The target was the OmpA-like domain-containing protein from Acidomonas methanolica.

Target sequence: MTPPDVPPQPPAPVVIPPPAVAVQTYPPVPPTPVKPVAGAPGSAETEPDGMRLTFGSGSANLNPASLDALTALAKTLATEPTRRISLLAYAAGSEDDRSTSRRVALARALTVRAVLVNEGVATTRIYPRAIGLPPHGDASTPDRLDLIASGTVPAGPEQAQFGAVPPSSPAKATP

Starting nanobody (the binder), numbered sequentially along its chain: QVQLVESGGGLVQPGRSLRLSCAASGYTFDTFRMAWYRQAPGKQRELVASIYSFGYTNYADSVKGRFTISRDNGKNTVYLQMNSLKPEDTAVYYCNVGAEKYWGQGTQVTVSS

The predicted pose of the binder on its target:
């Protein structure tokens, strides 16, 4: 009794790719546009390469001013294709129920990610992190998201790194 | 006409601590990231730590857990608390504001027996 067709399919290096021929390709569906919520609590503090958003308790809603600020930053980030963007999302909550704070943080991260993607920021540049409860000793408001597009990314091997002292470098200290 | 003045450097033994200060003068920064860089002889300048106006901090891996950056509200001053200093922390430390736009003159930190 020997089955003649044993399918020794080791996991092919994965899922079999779909047939490429005759496939109608549609663009990936963009995220749903984010609508502002008038009167939602929260604020936006913007810097050239970062932003802090605050939110109402348990909410990922963005009021019109916050959404406008985020959209403006997103448009700038879309023109800077080599920058990585971290979305560090937090939420108030109890140590006894960390999953609720992580869910709220995730909603905030995904809301901000949607704004970035809808303004043309590639998804591969965006690193959402739903942290939930802030670390102990963090004095910042817990209902927040920090958007960090930190660092200058060198354009190539011939461009100077941060190690060089620029010509407009620090003024000489005089005791 | 922005000036950044670093202070607090010196010679210390390994395992000891120093606190660097950088005072900004000549204007009021609205909301700029402040940072510490360092440059050892013969090496390129490297980021040590940064702090955004809203409080987010970032550290080089080589100093995480040992160094703490902080900012004093209303004094336009950034600090670097350097604990558990090692000989490889020996460098000139520079204060920076505005993503490399404004630099201080630097303060020497030497960690040696």
């Amino acid at each position: 009794m020997t089955p003649p067709d044993v399918p020794p399919q080791p996991p092919a290096p994965v899922v079999i790719p779909p047939p490429a021929v005759a496939v109608q390709t549609y663009p990936p569906v963009p995220p749903t546009p984010v609508k502002p919520v008038a009167g939602a609590p929260g604020s936006a503090e913007t810097e050239p390469d970062g932003m802090r958003l605050t939110f109402g308790s348990g909410s990922a809603n963005l009021n019109p001013a916050s959404l406008d600020a985020l959209t403006a930053l997103a448009k700038t980030l879309a023109t800077e294709p080599t920058r990585r963007i971290s979305l560090l999302a937090y939420a108030a909550g109890s140590e006894d129920d960390r999953s609720t704070s992580r869910r709220v943080a995730l909603a905030r991260a995904l809301t901000v990610r949607a704004v970035l993607v809808n303004e043309g920021v590639a998804t591969t540049r965006i690193y959402p992190r739903a942290i939930g409860l802030p670390p102990h000793g963090d004095a910042s408001t817990p209902d927040r998201l920090d958007l960090i597009a930190s660092g200058t990314v060198p354009a190539g091997p011939e461009q100077a790194q941060f190690g060089a002292v620029p010509p407009s470098s620090p003024a000489k200290a005089t005791p | 006409q922005v000036q950044l003045v670093e202070s607090g450097g010196g010679l210390v033994q390994p395992g000891r601590s120093l606190r660097l200060s950088c005072a900004a003068s000549g204007y009021t920064f609205d909301t700029f990231r402040m940072a510490w860089y360092r440059q050892a002889p013969g090496k390129q300048r490297e980021l040590v730590a940064s702090i955004y106006s809203f409080g987010y901090t970032n550290y080089a891996d080589s100093v995480k857990g040992r160094f703490t950056i902080s900012r004093d509200n209303g004094k336009n001053t950034v600090y670097l608390q350097m604990n558990s200093l090692k000989p490889e922390d020996t460098a000139v430390y520079y204060c920076n504001v505005g993503a490399e736009k404004y630099w201080g003159q630097g303060t020497q930190v030497t960690v040696s027996s």

All structures and binding changes described here are a computational model's predictions, and none was observed in an experiment.

## Variant 1: positions 31 and 99

With T to K at position 31 in CDR1 and A to S at position 99 in CDR3, computed binding went up sharply over the starting design. A99 had made no lasting contact, whereas the serine hydroxyl hydrogen-bonded to the target's D49. K31, like the threonine before it, only grazed target residues T46, E47 and P48, though a positive charge may suit this acidic stretch.

The binder also shifted: its F54 gained packing against the target's E45, while its R33 lost a salt bridge to the target's D49 and its Y52 lost a hydrogen bond to the D49 backbone. Neither substitution could be credited alone. Both were kept, and this variant became the parent, the design on which further substitutions were made.

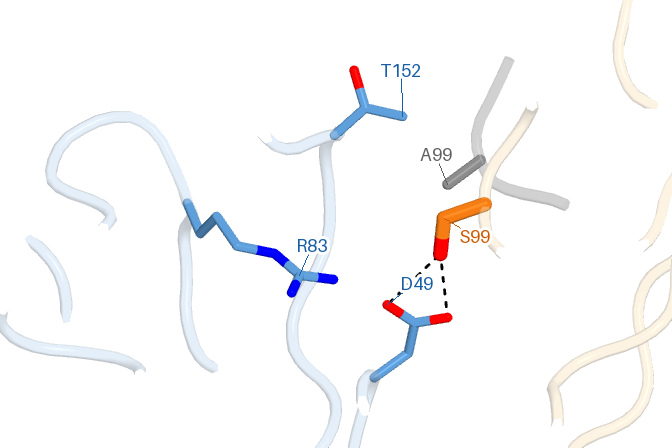
A to S at position 99, with the old side chain in gray, the new one in orange and target residues D49, R83 and T152 in blue. Each close-up shows one of several predicted models, with close polar atoms joined by dashes; the text counts only contacts that most of the models share.

## Variant 2: positions 32, 52 and 56

This variant combined F to Y at position 32, Y to W at position 52 and Y to H at position 56, and it scored far below the parent in predicted binding. In the parent, F32 lay against the target's P48, Y52 against its E47, D49 and I148, and Y56 against its L88 and I148. The variant could not be placed reliably, so its contacts were unknown. Tryptophan may have been too bulky, or histidine too polar for a leucine and isoleucine patch.

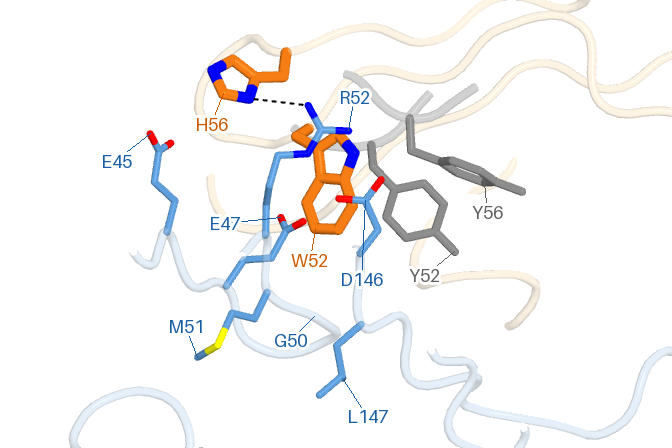
Y to W at position 52 and Y to H at position 56, with target residues including E47, G50, M51 and R52.

## Variant 3: positions 28, 52 and 57

Predicted affinity increased with T to K at position 28, Y to F at position 52 and T to I at position 57. In CDR2, F52 packed against the same target residues as the tyrosine had (E47, D49 and I148), so the hydroxyl appeared dispensable. Positions 28 and 57 made no persistent contact before or after, leaving the gain unexplained by the contacts. All three substitutions passed into the new parent.

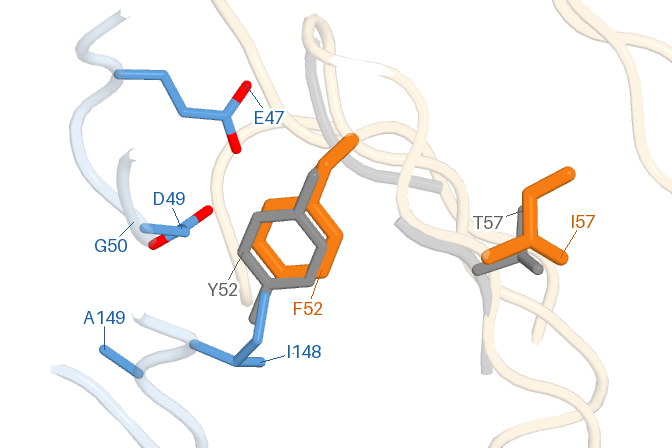
Y to F at position 52 and T to I at position 57, with target residues including E47, D49 and I148.

## Variant 4: position 32

Made alone, F to Y at position 32 left computed binding essentially unchanged. Despite a shift in the pose, either ring rested on the target's P48, a common pairing for aromatics and proline. This suggested that variant 2 had suffered mainly from its other substitutions. The parent kept F32.

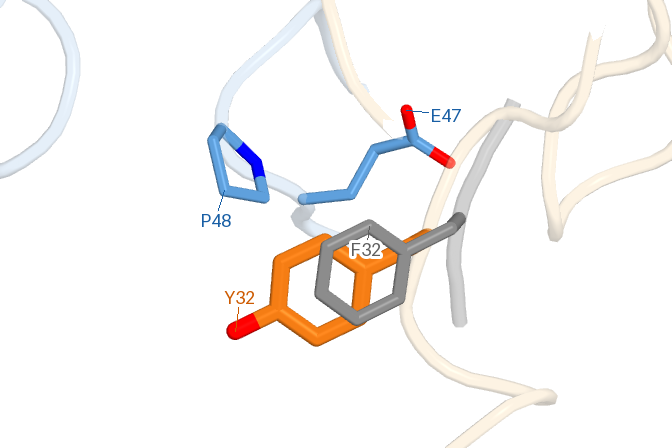
F to Y at position 32, with target residues E47 and P48.

## Variant 5: position 52

F to T at position 52 gave what was expected to be a much weaker binder. The ring had spanned the target's E47, D49 and I148, but the short threonine only brushed I148. As the binder shifted, its R33 and S53 lost their backbone hydrogen bonds with the target's E47, and its F54 left the target's E45.

New polar contacts did not compensate: a salt bridge from binder K31 to target E45, and hydrogen bonds from binder Y56 to target Y90 and D146. The ring probably both filled space and held its neighbors in position, and the parent retained it.

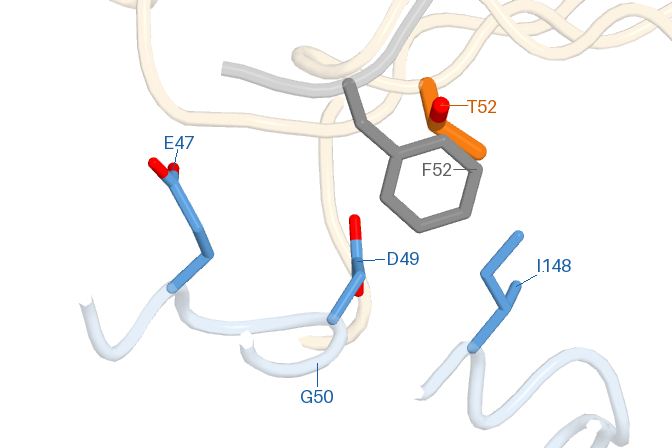
F to T at position 52, with target residues E47, D49, G50 and I148.

## Variant 6: positions 32 and 52

Pairing F to Y at position 32 with F to Y at position 52 gave a variant that scored about level with the parent in predicted binding. Both rings kept their partners. In a shifted pose, the binder's Y94 reached the target's P157 and its W103 met the target's P154 and A155, while its E100 lost packing against the target's T152. Read alongside variant 4, this suggested that position 52 accepted either ring about equally. Neither substitution was kept.

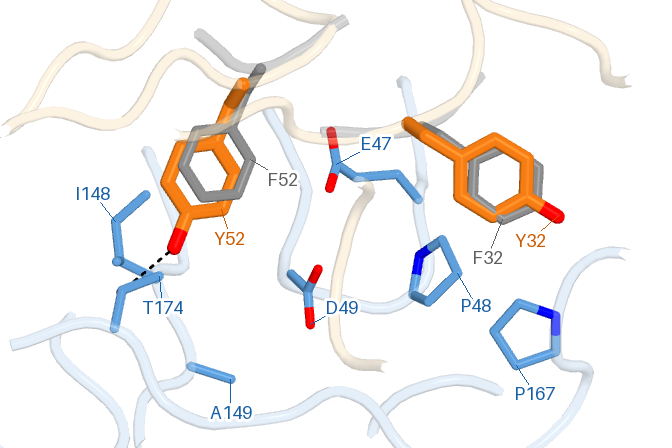
F to Y at positions 52 and 32, with target residues including E47, P48, D49 and I148.

## Variant 7: positions 31 and 58

Computed binding went down with K to H at position 31 and N to T at position 58. The pose shifted, but histidine, like lysine, only skimmed the target around E47 and P48, and position 58 had no stable contact in either form. Histidine is mostly neutral, so lost attraction to the acidic surface was one possible cause, though the contacts did not settle it. The parent stayed as it was.

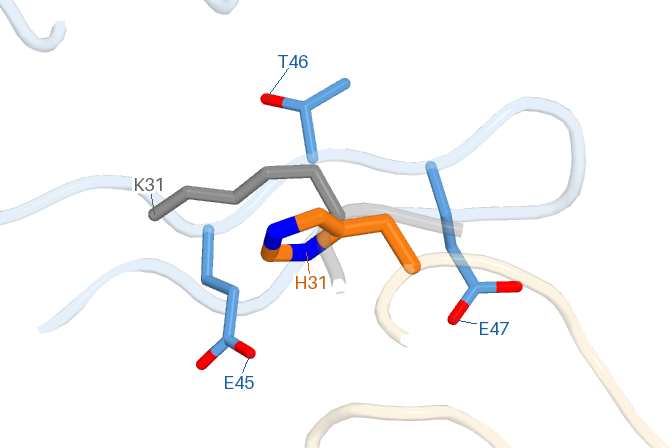
K to H at position 31, with target residues E45, T46 and E47.

## Variant 8: positions 31, 54 and 58

K to L at position 31, F to Y at position 54 and N to V at position 58 together decreased predicted affinity greatly. No trustworthy pose emerged. In the parent, F54 nestled among the target's E45, E47, G50, M51, R52 and I148 and made a backbone hydrogen bond with R52. So enclosed a site may have lacked room for a hydroxyl, but the other substitutions, including the loss of the lysine, could also have contributed. All three were dropped.

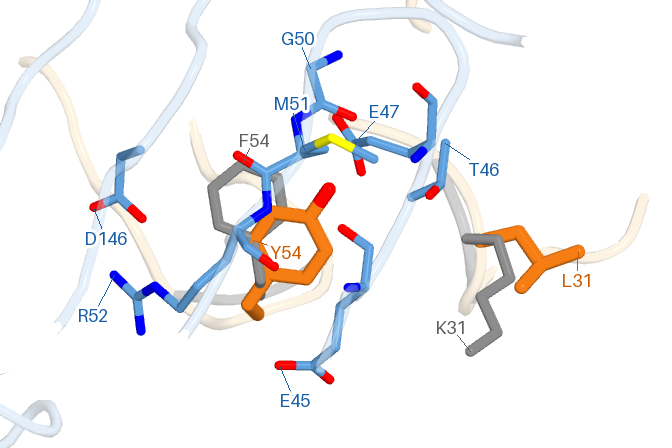
F to Y at position 54 and K to L at position 31, laid onto the parent's pose, with target residues including E45, E47, M51 and R52.

## Variant 9: positions 28, 57 and 99

Three reversions, K to T at position 28, I to T at position 57 and S to A at position 99, made a variant that was expected to be a weaker binder than the parent. Positions 28 and 57 still had no regular partner. Alanine could not make the serine's hydrogen bond to the target's D49 and only grazed its V153, and in the shifted pose the binder's E100 came off the target's T152. These CDR3 losses were a plausible cause, though not an isolated one. The parent was retained.

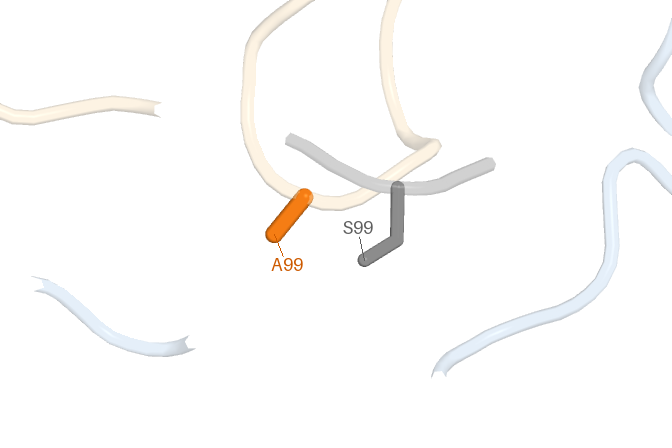
S to A at position 99, with the parent laid onto the new pose and no target residue close enough to be drawn.

## Variant 10: position 53

With S to F at position 53, predicted affinity decreased. Serine had held the target's E47 through both a backbone and a side-chain hydrogen bond. Phenylalanine kept the backbone bond and, with a shift in pose, packed against the target's E45, T46 and E47. The added packing apparently did not make up for losing a small hydroxyl partner for the glutamate, so S53 stayed.

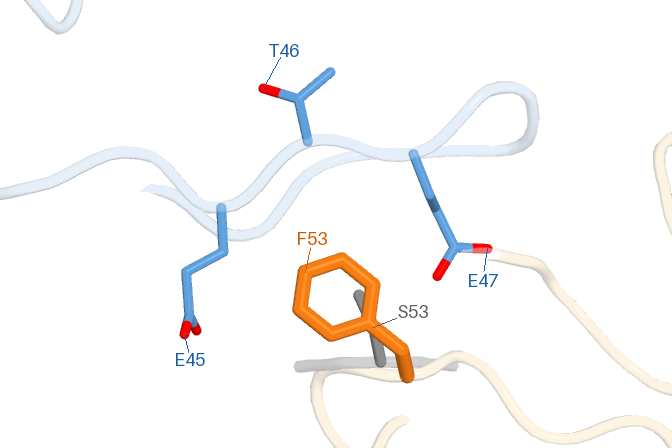
S to F at position 53, with target residues E45, T46 and E47.

## Variant 11: positions 52, 57 and 99

The combination of F to Y at position 52, I to T at position 57 and S to A at position 99 scored below the parent in predicted binding. The pose shifted, with Y52 preserving the ring's contacts and position 57 still making no steady ones. A99 touched the target's D49 only lightly, without the hydrogen bond. Variant 9 had shared the substitutions at 57 and 99, pointing to one or both of them, with the lost bond the more visible explanation. Nothing was carried forward.

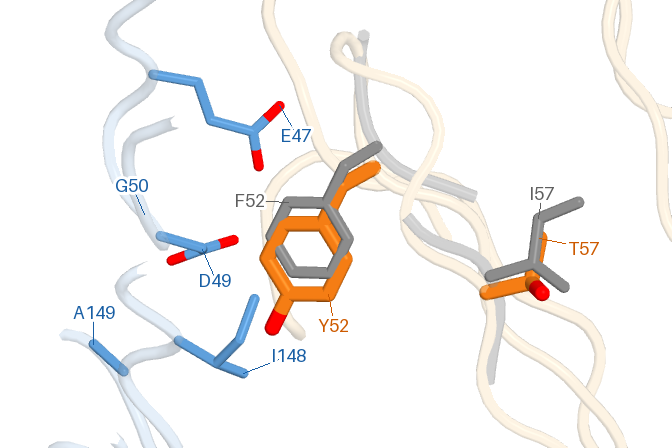
F to Y at position 52 and I to T at position 57, with target residues including E47, D49 and I148.

## Variant 12: position 31

When K to F at position 31 was the only substitution, computed binding went down. The pose shifted, and the ring made only glancing contact with the target's T46, E47 and P48. As in variants 7 and 8, removing the lysine accompanied a predicted loss, consistent with its charge helping at a distance. The parent kept K31.

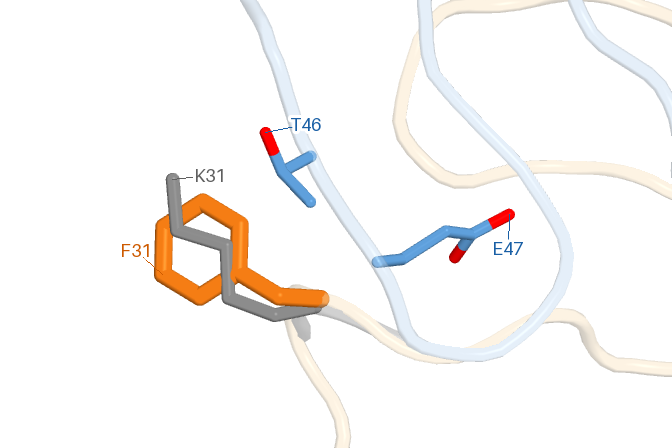
K to F at position 31, with the parent laid onto the new pose and target residues T46 and E47 drawn.

## Variant 13: positions 53 and 98

A large decrease in predicted affinity followed S to L at position 53 and G to Y at position 98. Leucine packed against the target's E47 and kept the backbone hydrogen bond but, as in variant 10, the side-chain bond was gone. Y98 reached the target's P48, where glycine had made no consistent contact. The binder shifted, its F54 gaining a backbone hydrogen bond with target E47 and its E100 losing target T152. Replacing a flexible glycine may also have strained CDR3. Both substitutions were discarded.

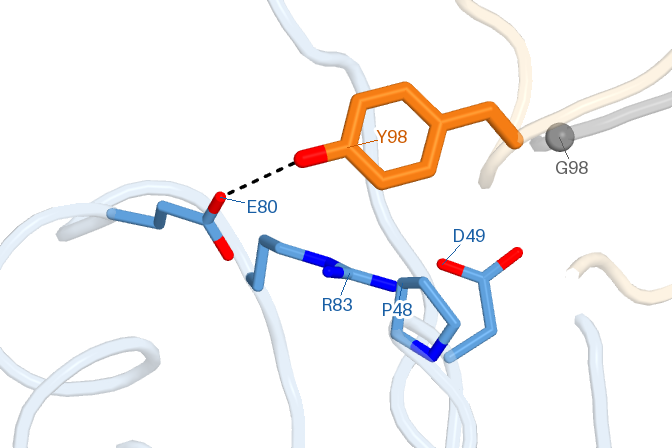
G to Y at position 98, with target residues P48, D49, E80 and R83.

## Variant 14: position 99

S to Y at position 99 produced what was expected to be a stronger binder. Tyrosine gave up the serine's hydrogen bond to the target's D49, but packed against D49, A149, S150 and G151 and hydrogen-bonded to the A149 backbone. With the accompanying shift, the binder's E100 gained hydrogen bonds to the backbone of target T152 and V153 and packed against V153, while its R33 lost packing on target D49.

The longer side chain seemed to keep a polar anchor while covering surface that serine and alanine could not reach. This variant became the parent.

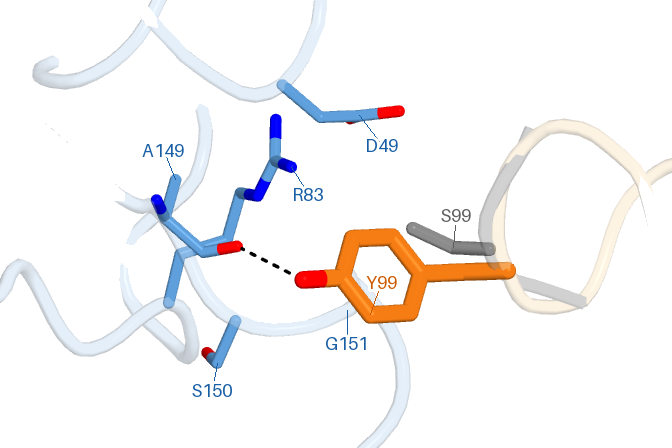
S to Y at position 99, with the previous parent laid onto the new pose and target residues D49, R83, A149, S150 and G151 drawn.

## Variant 15: positions 54 and 98

With F to L at position 54 and G to L at position 98, the design scored far below the parent in predicted binding. Its placement was too uncertain to assign contacts. Leucine may have filled the site between the target's E45, R52 and I148 less well than the flat ring. Alternatively, a side chain at 98, where glycine had just grazed the target's D49, may have crowded the loop. The parent was unchanged.

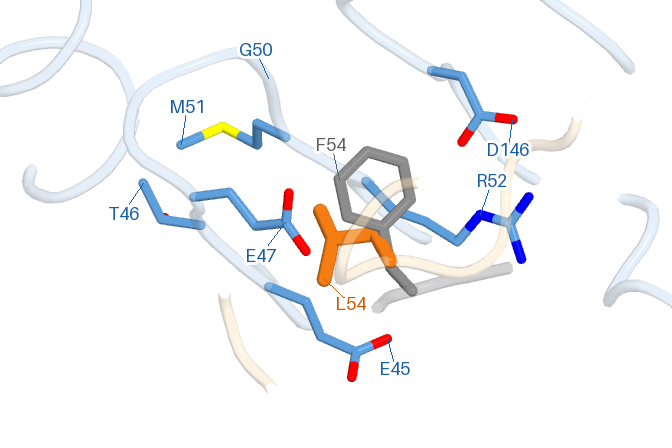
F to L at position 54, laid onto the parent's pose, with target residues including E45, E47, M51 and R52.

## Variant 16: positions 52 and 54

Computed binding went down steeply with F to L at both positions 52 and 54. The binder adopted a different pose. L52 left the target's E47 and I148 and packed against its D49, R83, A149 and S150. L54 lost the ring's whole site, including the backbone bond with target R52, and only brushed the target's D49 and P154. Hydrophobicity alone apparently could not replace the two rings, and neither leucine was kept.

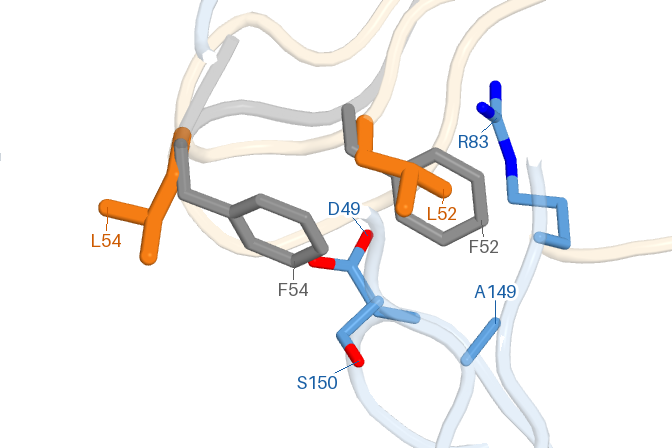
F to L at positions 54 and 52, with the parent laid onto the new pose and target residues D49, R83, A149 and S150 drawn.

## What the predictions favor

Variant 14 was the best design overall, with a confidently modelled interface and predicted binding far above the starting design's. It differed from the start in carrying K28, K31, F52, I57 and Y99.

Final sequence: QVQLVESGGGLVQPGRSLRLSCAASGYKFDKFRMAWYRQAPGKQRELVASIFSFGYINYADSVKGRFTISRDNGKNTVYLQMNSLKPEDTAVYYCNVGYEKYWGQGTQVTVSS

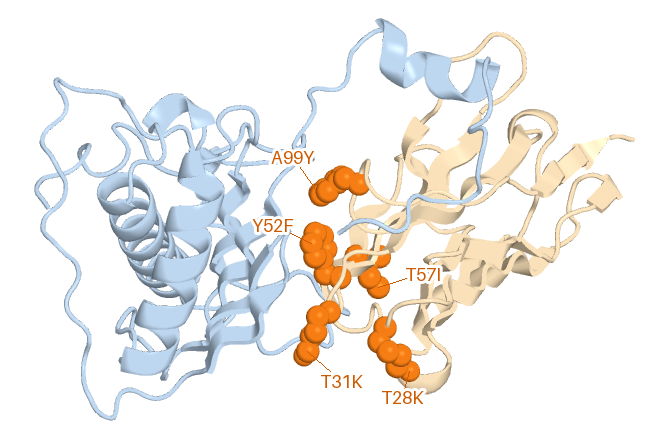
The whole final complex, with the target in pale blue, the binder in pale orange and the side chains that differ from the start as orange spheres.

The modelled interface centered on the target's E45 to R52 stretch and its I148 to V153 stretch, with the binder's CDR2 bridging them. There the predictions favored phenylalanine or tyrosine at position 52, against the target's E47, D49 and I148, and serine at 53 to hydrogen-bond with E47. F54 made the broadest contacts, and Y56 covered the target's L88 and I148. Every variant that replaced either was predicted to bind far more weakly, although neither was changed alone.

In CDR1, the predictions favored lysine at 31 near the acidic surface and accepted phenylalanine or tyrosine at 32 on the target's P48, while binder R33 made a backbone hydrogen bond with target E47. In CDR3 they favored tyrosine at 99, reaching the target's A149 to G151, with binder E100 bonding to target T152 and V153. The binder's K28 and I57 had no demonstrated role of their own.

The predictions argued against non-aromatic residues at 52, bulky hydrophobic ones at 53 and loss of the charge at 31. More tentatively, because these came only in combinations, they argued against tryptophan at 52 and large side chains in place of G98. Added contacts often failed to help when they cost the binder its hydrogen bonds to the target's E47.